The target is an SCP2 domain-containing protein from Thermoanaerobaculum.

Target sequence: MELAKLFSQEGGEALRAAINAQERWQKEAAGWTAALGLVVEQSAGSQALLVKLENGTCQEVRPVAEAELEHADFVLRGSESLWRGILSGQVDPVGAVFMGKLKVARGNVMALSARTGAARLLLETAKGVLEGLA

Starting minibinder sequence: DEVEIFYDKEYNTIYIRYKKPDPENEDGYRVIIAKFNKDTKEYDFYELDKDGISQPISKEDVILN

The predicted pose of the binder on its target:
């Protein structure tokens, strides 16, 4: 599994389109306006993905430098191996937060917990996108 | 020392975190997942290993001490 394929312009656009096509997303993300950052820690830096939501619609998903997440509402940060586990379906992301392995580096954990359904669907959709990329 | 519980009602799953009384423990916490099984009408229990992967455990292993 190569996370770089998801953390790319192509991967980001594929995720944006796929999540908006999900019927469940309309319910799970209803009314949610937020900027989310997904950060993968690496030995020589990080990879990051910005996900912009406006009123339940995913407006943009693109790779960014971690510094560009300064104003994100939520940032989820974890190791590369952890993200591989999450995006392969082996690791429960809520469980990973509880363990402290997936850190809510920015944003209120309780506020994010109100949107766990949307967050899980986003990660499940990202798994499908990653599997579809050649 | 405290037990922390979170119920994810959309997935009918209970997350339980508590500090294991073992000063040699690297993480200092156990994380248990209780997932409701509609077929048996009982909860199935799992413990997260160090990599965050769910490992089946018995109900006896959930007892807090």
């Amino acid at each position: 599994m190569e996370l770089a394929k998801l953390f790319s312009q192509e991967g980001g656009e594929a995720l944006r389109a796929a999540i908006n096509a999900q019927e469940r997303w309309q319910k799970e993300a209803a009314g949610w306006t937020a900027a989310l950052g997904l950060v993968v820690e690496q030995s020589a830096g990080s990879q990051a993905l910005l996900v912009k939501l406006e009123n339940g619609t995913c407006q943009e998903v693109r790779p960014v430098a971690e510094a560009e997440l300064e104003h994100a509402d939520f940032v989820l940060r974890g190791s590369e191996s952890l993200w591989r586990g999450i995006l392969s379906g082996q690791v429960d992301p809520v469980g990973a937060v509880f363990m402290g392995k997936l850190k809510v580096a920015r944003g209120n954990v309780m506020a994010l917990s109100a949107r766990t359904g949307a967050a899980r669907l986003l990660l499940e959709t990202a798994k499908g996108v990653l599997e579809g990329l050649a | 020392d405290e037990v922390e519980i979170f119920y994810d009602k959309e997935y009918n799953t209970i997350y339980i975190r508590y500090k294991k009384p073992d000063p040699e423990n690297e993480d200092g916490y156990r994380v248990i997942i209780a997932k409701f099984n509609k077929d048996t009408k009982e909860y199935d229990f799992y413990e997260l290993d160090k990599d965050g992967i769910s490992q089946p455990i018995s109900k006896e292993d959930v007892i807090l001490n």

All structures and binding changes described here are computational predictions, not measurements.

## Trial 1: Y15P+R17E

What does Y15P+R17E, in the binder's second strand, do to the starting design?

Predicted affinity is far lower, so the start remains the running best. Binder Y15 normally hydrogen-bonds to target D92 and R120 and lies against V94, G95 and F98, while binder R17 rests on target F98 and hydrogen-bonds to its backbone. The variant has no reliable placement on the target. Both side chains are lost and proline tends to disrupt strands, so either mutation could be responsible.

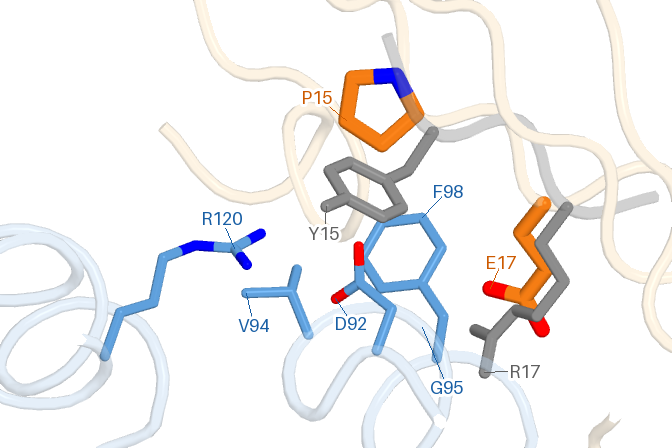
Y15P+R17E laid onto the earlier pose, with old side chains gray, new ones orange, and target D92, V94, G95, F98 and R120 blue. Dashes in these pictures mark polar contacts in a single prediction; only those that persist from model to model count as bonds in the text.

## Trial 2: K50E

What comes of reversing a charge in a binder loop with K50E?

The mutation is predicted to be neutral and is not kept. Binder K50 only grazes target M99 and K101, whereas E50 makes a backbone hydrogen bond with K101. An acid near a target lysine might seem attractive, but neither the charge nor the new bond brings a clear gain.

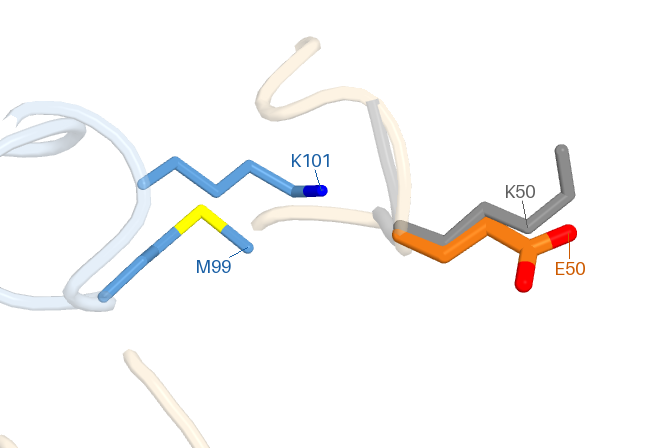
K50E beside target M99 and K101.

## Trial 3: G52V

How does the binder fare when G52V adds a side chain to its fifth strand?

Computed binding goes up, and this becomes the running best. Glycine makes only glancing contact, but valine nestles among target L82, V91, A96, M99 and K101, probably filling a largely hydrophobic patch that was left uncovered. Elsewhere, binder Y11 gains a hydrogen bond to target E124 and binder I53 settles against target Q90, while binder I33 loses its packing with target D92.

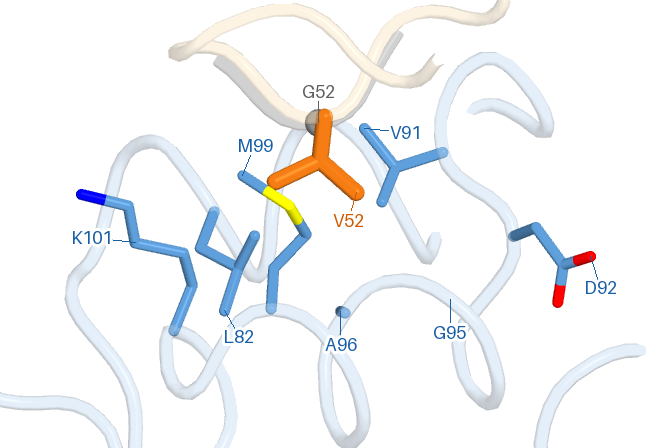
G52V with target L82, V91, A96, M99 and K101.

## Trial 4: I16V

Does trimming a carbon from the binder's second strand with I16V matter?

It is predicted to be harmless, and the running best stays. Either residue only brushes target F98. Neighboring side chains in a strand point opposite ways, so binder position 16 probably faces away from the surface that Y15 and R17 engage.

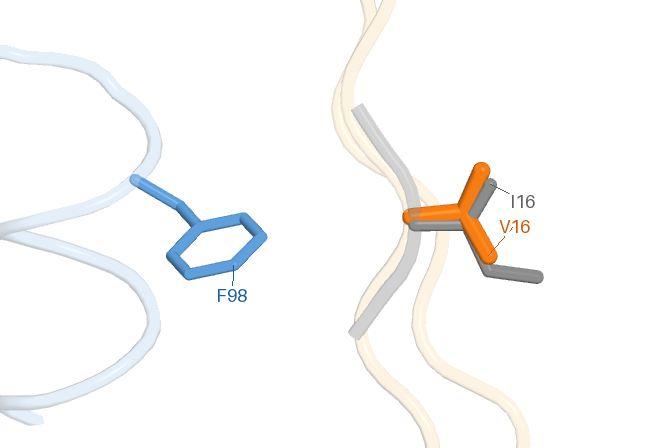
I16V near target F98.

## Trial 5: F6M+D8E

What happens when F6M+D8E puts more flexible side chains on the binder's first strand?

Predicted affinity is about the same, and the pair is set aside. Binder M6 keeps the phenylalanine's contacts with target V94 and F98 but not S113. Binder E8 preserves the salt bridge to target R120, leans against that residue and adds a hydrogen bond to target T116. Meanwhile, the bond from binder Y11 to target E124 disappears. Gains and losses may cancel.

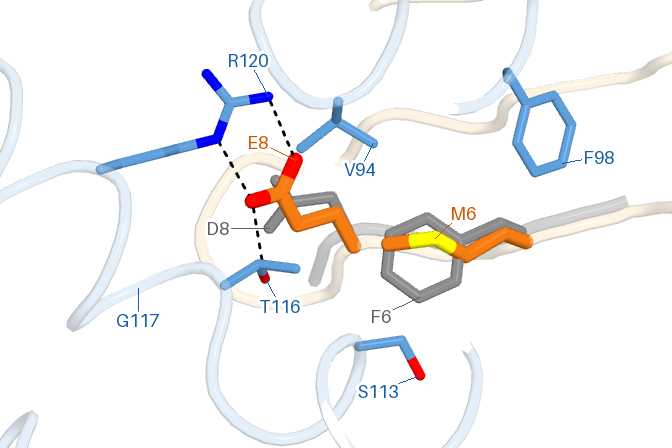
F6M+D8E with target V94, F98, S113, T116 and R120.

## Trial 6: F6S+V52I

What if one binder side chain shrinks and another grows, as in F6S+V52I?

The calculation strongly disfavors the pair, and no dependable bound arrangement emerges. Serine removes the ring that covers target V94, F98 and S113, and isoleucine adds bulk where valine meets target V91, A96 and M99. Lost hydrophobic contact and crowding are both plausible, but this trial cannot separate them.

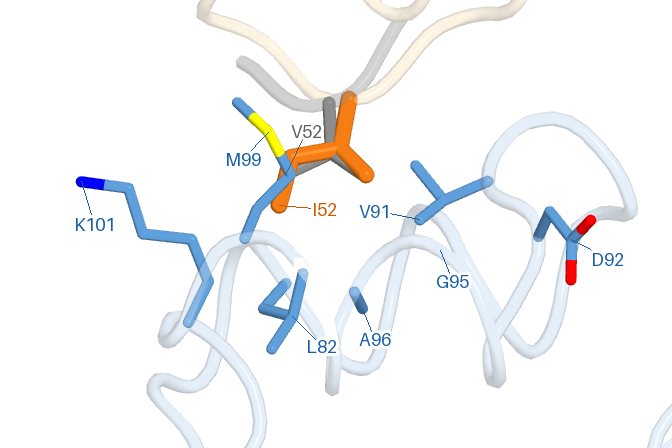
V52I with target L82, V91, A96, M99 and K101.

## Trial 7: Y11D+K59Y

How does Y11D+K59Y, altering a loop and the helix of the binder, turn out?

Computed binding goes down sharply, leaving the binder's placement uncertain. In the running best, binder Y11 lies against target R120 and hydrogen-bonds to target E124, whereas binder K59 has no lasting contact with the target. Aspartate might be repelled by E124, although an effect of K59Y on the binder's fold cannot be excluded.

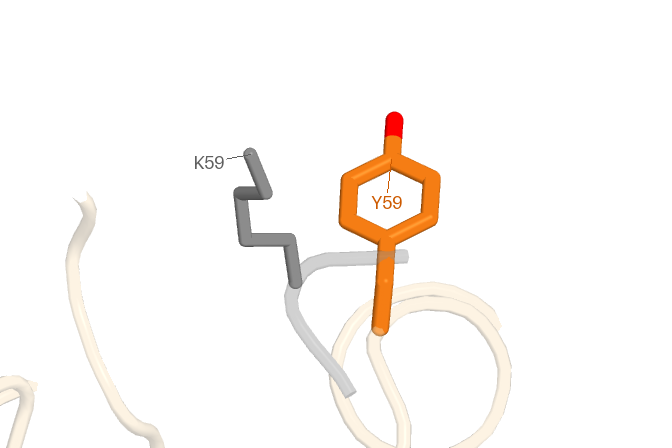
K59Y laid onto the earlier pose, with no target residue close enough to be drawn.

## Trial 8: K50H

What does histidine do at binder position 50, in K50H?

Computed binding hardly moves, so lysine stays. Both residues merely skim target M99 and K101. Taken with K50E, this suggests a peripheral position where charge matters little.

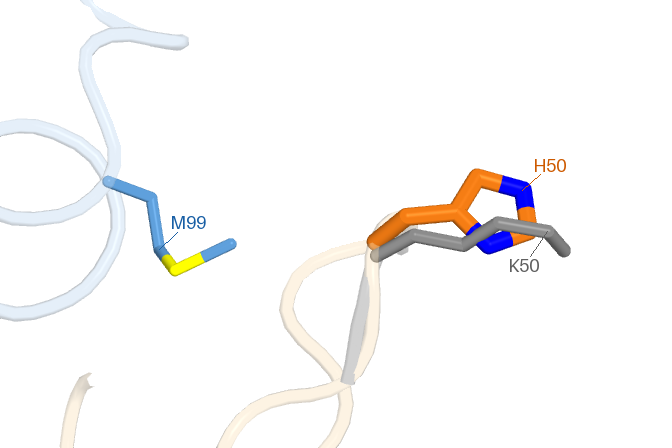
K50H beside target M99.

## Trial 9: V31L

What is the effect of V31L, a swap between hydrophobic residues in the binder's third strand?

It is predicted to be highly deleterious. Binder V31 sits against target F98 and M99, and with leucine the model cannot settle on a complex. The longer side chain may not fit there, or the strand may prefer valine, which branches next to the backbone.

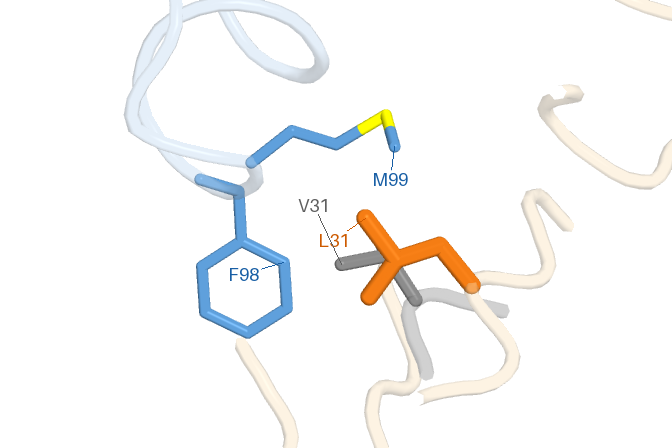
V31L with target F98 and M99.

## Trial 10: F6I

How does a branched side chain compare with the binder's aromatic ring in F6I?

Predicted affinity is lower, and phenylalanine is retained. Binder F6 spans target V94, F98 and S113, while isoleucine holds on to F98 alone. Hydrophobic character is apparently not enough, and the position seems to need the reach to cover V94 too, as methionine does in F6M+D8E.

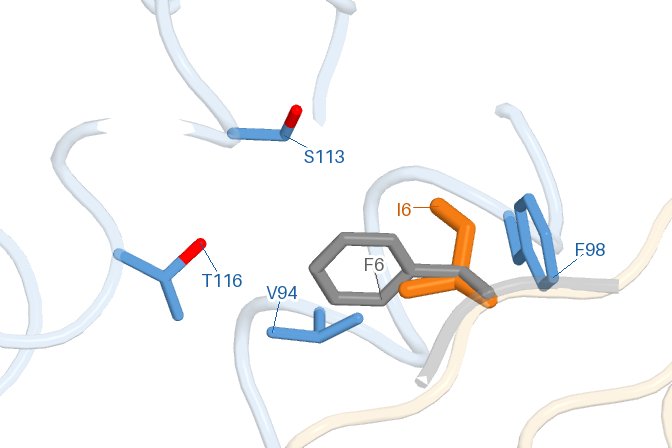
F6I with target V94, F98, S113 and T116.

## Trial 11: I53L

Does moving a side-chain branch with I53L, in the binder's fifth strand, make a difference?

The mutation is heavily disfavored by the calculation. Binder I53 rests against target Q90, and the leucine variant yields no trustworthy complex. That modest contact does not explain so large a drop, though isoleucine's stronger preference for strands may play a part.

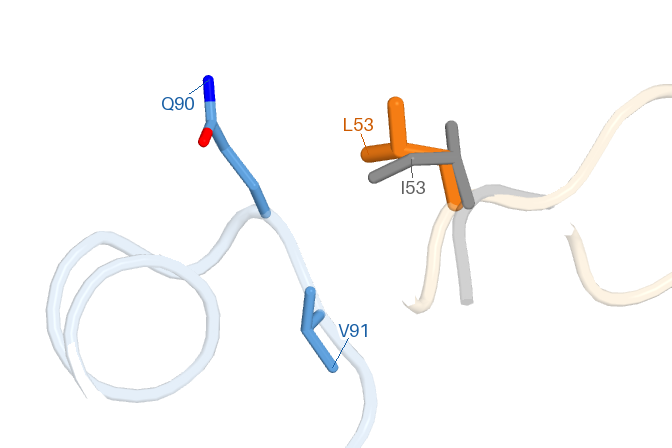
I53L laid onto the earlier pose, near target Q90 and V91.

## Trial 12: Y15T

What follows when Y15T keeps a hydroxyl on the binder but removes the ring?

Computed binding goes down steeply, with no well-defined docking. Tyrosine covers target V94, G95 and F98 while hydrogen-bonding to target D92 and R120. Threonine is probably too short to cover that surface or carry its hydroxyl to the same partners.

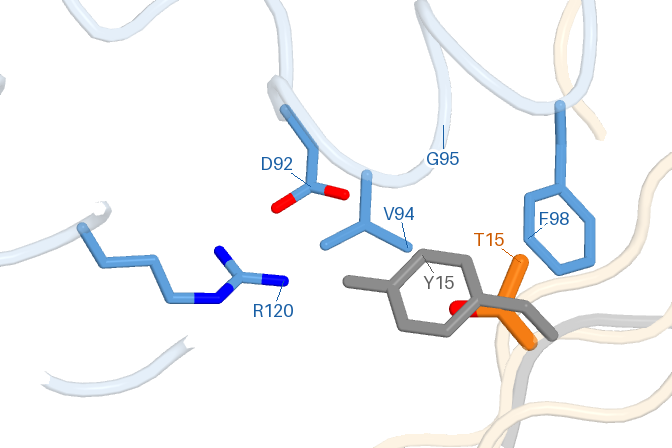
Y15T with target D92, V94, G95, F98 and R120.

## Trial 13: Y15V

And what about a purely hydrophobic residue there, with Y15V?

Predicted affinity is again far lower, and the binding arrangement is unresolved. Valine suits a strand but offers neither a broad ring nor hydrogen bonds to target D92 and R120. With threonine faring similarly, the likely problem is the loss of tyrosine's combined reach and chemistry.

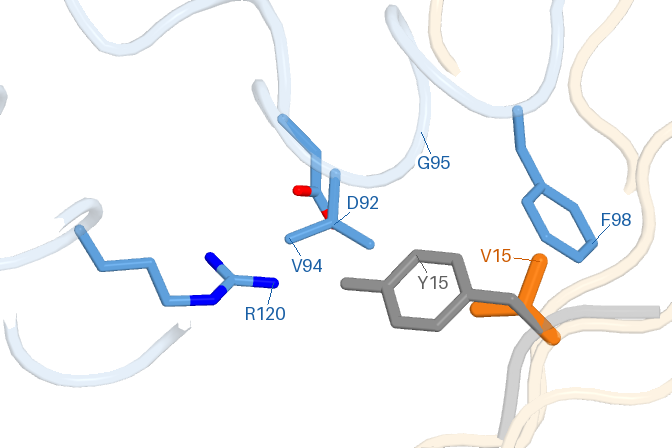
Y15V laid onto the earlier pose, with target D92, V94, G95, F98 and R120.

## Trial 14: R17E+V52Y

Where does R17E+V52Y, a charge reversal plus a new ring, take the binder?

The pair is predicted to be very harmful, and the model finds no convincing fit. Glutamate cannot donate the hydrogen bond that binder R17 makes to the backbone of target F98, and tyrosine may overfill the patch around target V91, A96 and M99. R17E is also part of the first trial, but neither trial tests it alone.

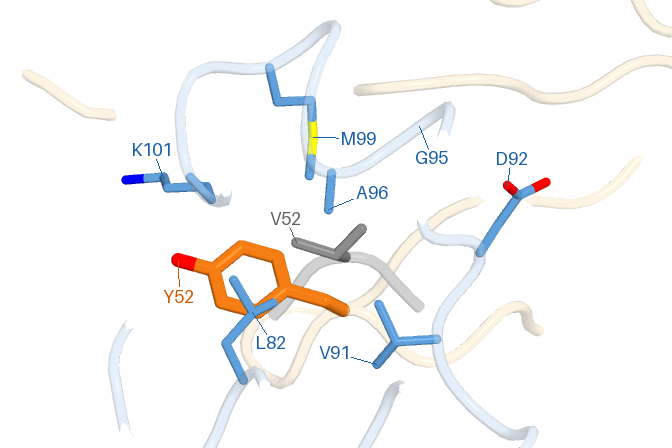
V52Y with target L82, V91, A96, M99 and K101.

## Trial 15: Y11V

What results from replacing the binder's loop tyrosine through Y11V?

The calculation favors it, and Y11V joins G52V in the running best. Valine still lies against target R120 but gives up the hydrogen bond to target E124. Nearby, binder D8 gains a hydrogen bond to target T116, and binder E10 meets target G117 while losing a salt bridge to target R24. The smaller residue may let the loop sit closer to the target helix, outweighing the lost polar contacts.

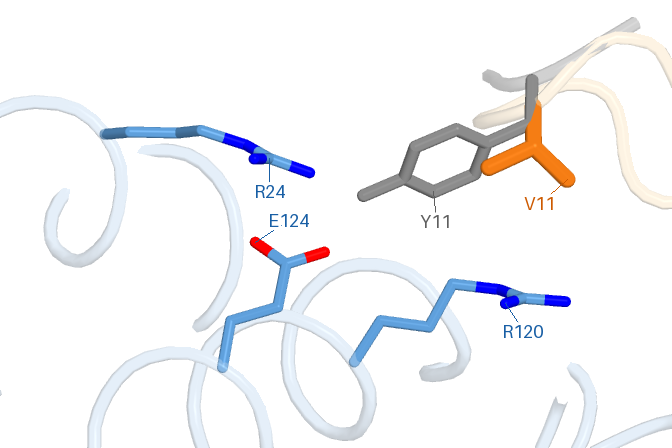
Y11V with target R24, R120 and E124.

## Trial 16: E10K+V11I

How does the same binder loop respond to E10K+V11I?

The combination is predicted to be neutral and is not carried forward. Binder E10 sits near the like-charged target E28, and lysine turns that into a salt bridge with close contact. However, binder I11 scarcely reaches target R120, and binder D8 loses its hydrogen bond to target T116. Better charge pairing may be offset by a looser fit.

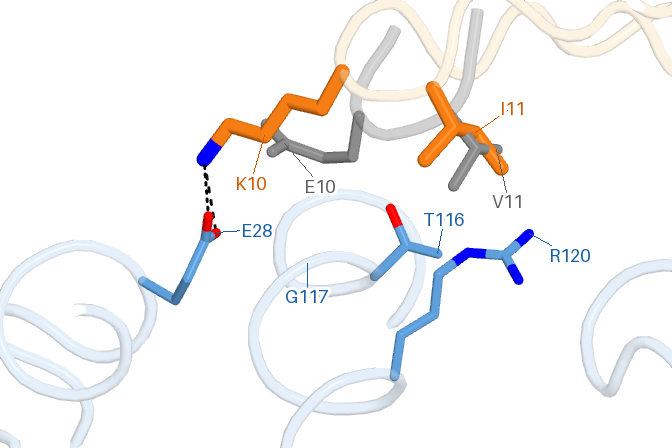
E10K+V11I with target E28, T116, G117 and R120.

## Trial 17: I33L

What does I33L do in the binder's third strand?

Predicted affinity is much lower, and the binder can no longer be placed reliably. Binder I33 has only marginal contact with target D92, so the interface contacts do not account for this. As with V31L and I53L, leucine replaces a beta-branched strand residue, which hints at an effect on the binder's own sheet.

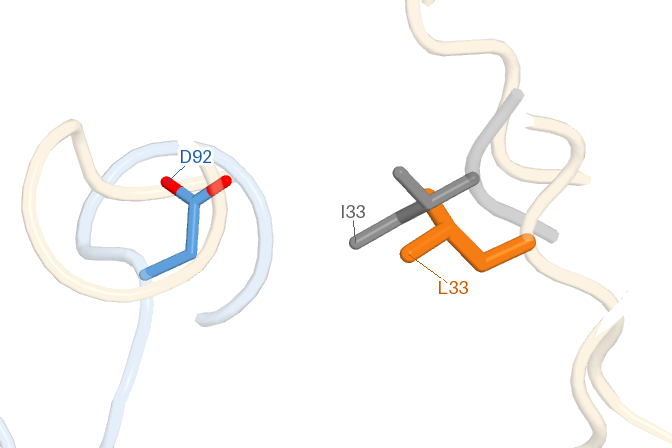
I33L laid onto the earlier pose, near target D92.

## Trial 18: E10S+Y29I

What happens with E10S+Y29I, in a loop and the third strand of the binder?

The pair is predicted to be beneficial, and both mutations enter the running best. Serine removes the negative charge near target E28 and only lightly touches target T116, G117 and R120, while binder D8 now presses against T116. Binder position 29 makes no steady contact with the target before or after. Relief of repulsion is a plausible cause, but isoleucine could also support the strand, so neither mutation can take sole credit.

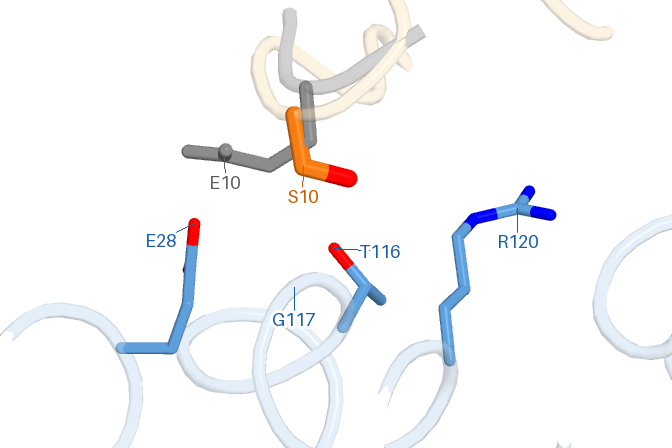
E10S with target E28, T116, G117 and R120.

## The resulting design

Which design comes out best overall?

It carries E10S+Y11V+Y29I+G52V, and its predicted affinity is far higher than that of the start, with a confidently modelled interface.

Final sequence: DEVEIFYDKSVNTIYIRYKKPDPENEDGIRVIIAKFNKDTKEYDFYELDKDVISQPISKEDVILN

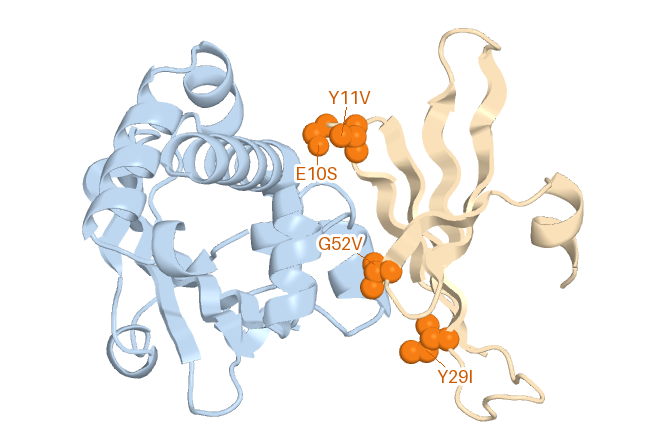
The whole final complex, with the target pale blue, the binder pale orange and side chains that differ from the start as orange spheres.

What does this target want from a binder?

The predictions favor a sheet that covers the hydrophobic helical surface at target V94, G95, F98 and M99. Binder Y15 supplies a ring for that surface and hydrogen bonds to target D92 and R120. Around it, the favored binder has a far-reaching hydrophobic residue such as F6, a compact V31, and L48, which these trials leave untested. Valine at binder position 52 extends the coverage to target V91 and A96, and binder I53 meets target Q90.

At the edges, the favored design keeps an acid at binder position 8 for target R120, and binder R17 for the backbone of target F98. Its loop has a small hydrophobic V11 and an uncharged S10, the latter tested only alongside I29.

The predictions argue against shortening binder F6 or Y15, and against leucine at binder positions 31, 33 and 53, however conservative it looks. Acids at binder positions 11 and 17 and residues larger than valine at 52 also warrant caution, though they are disfavored only as parts of paired mutations.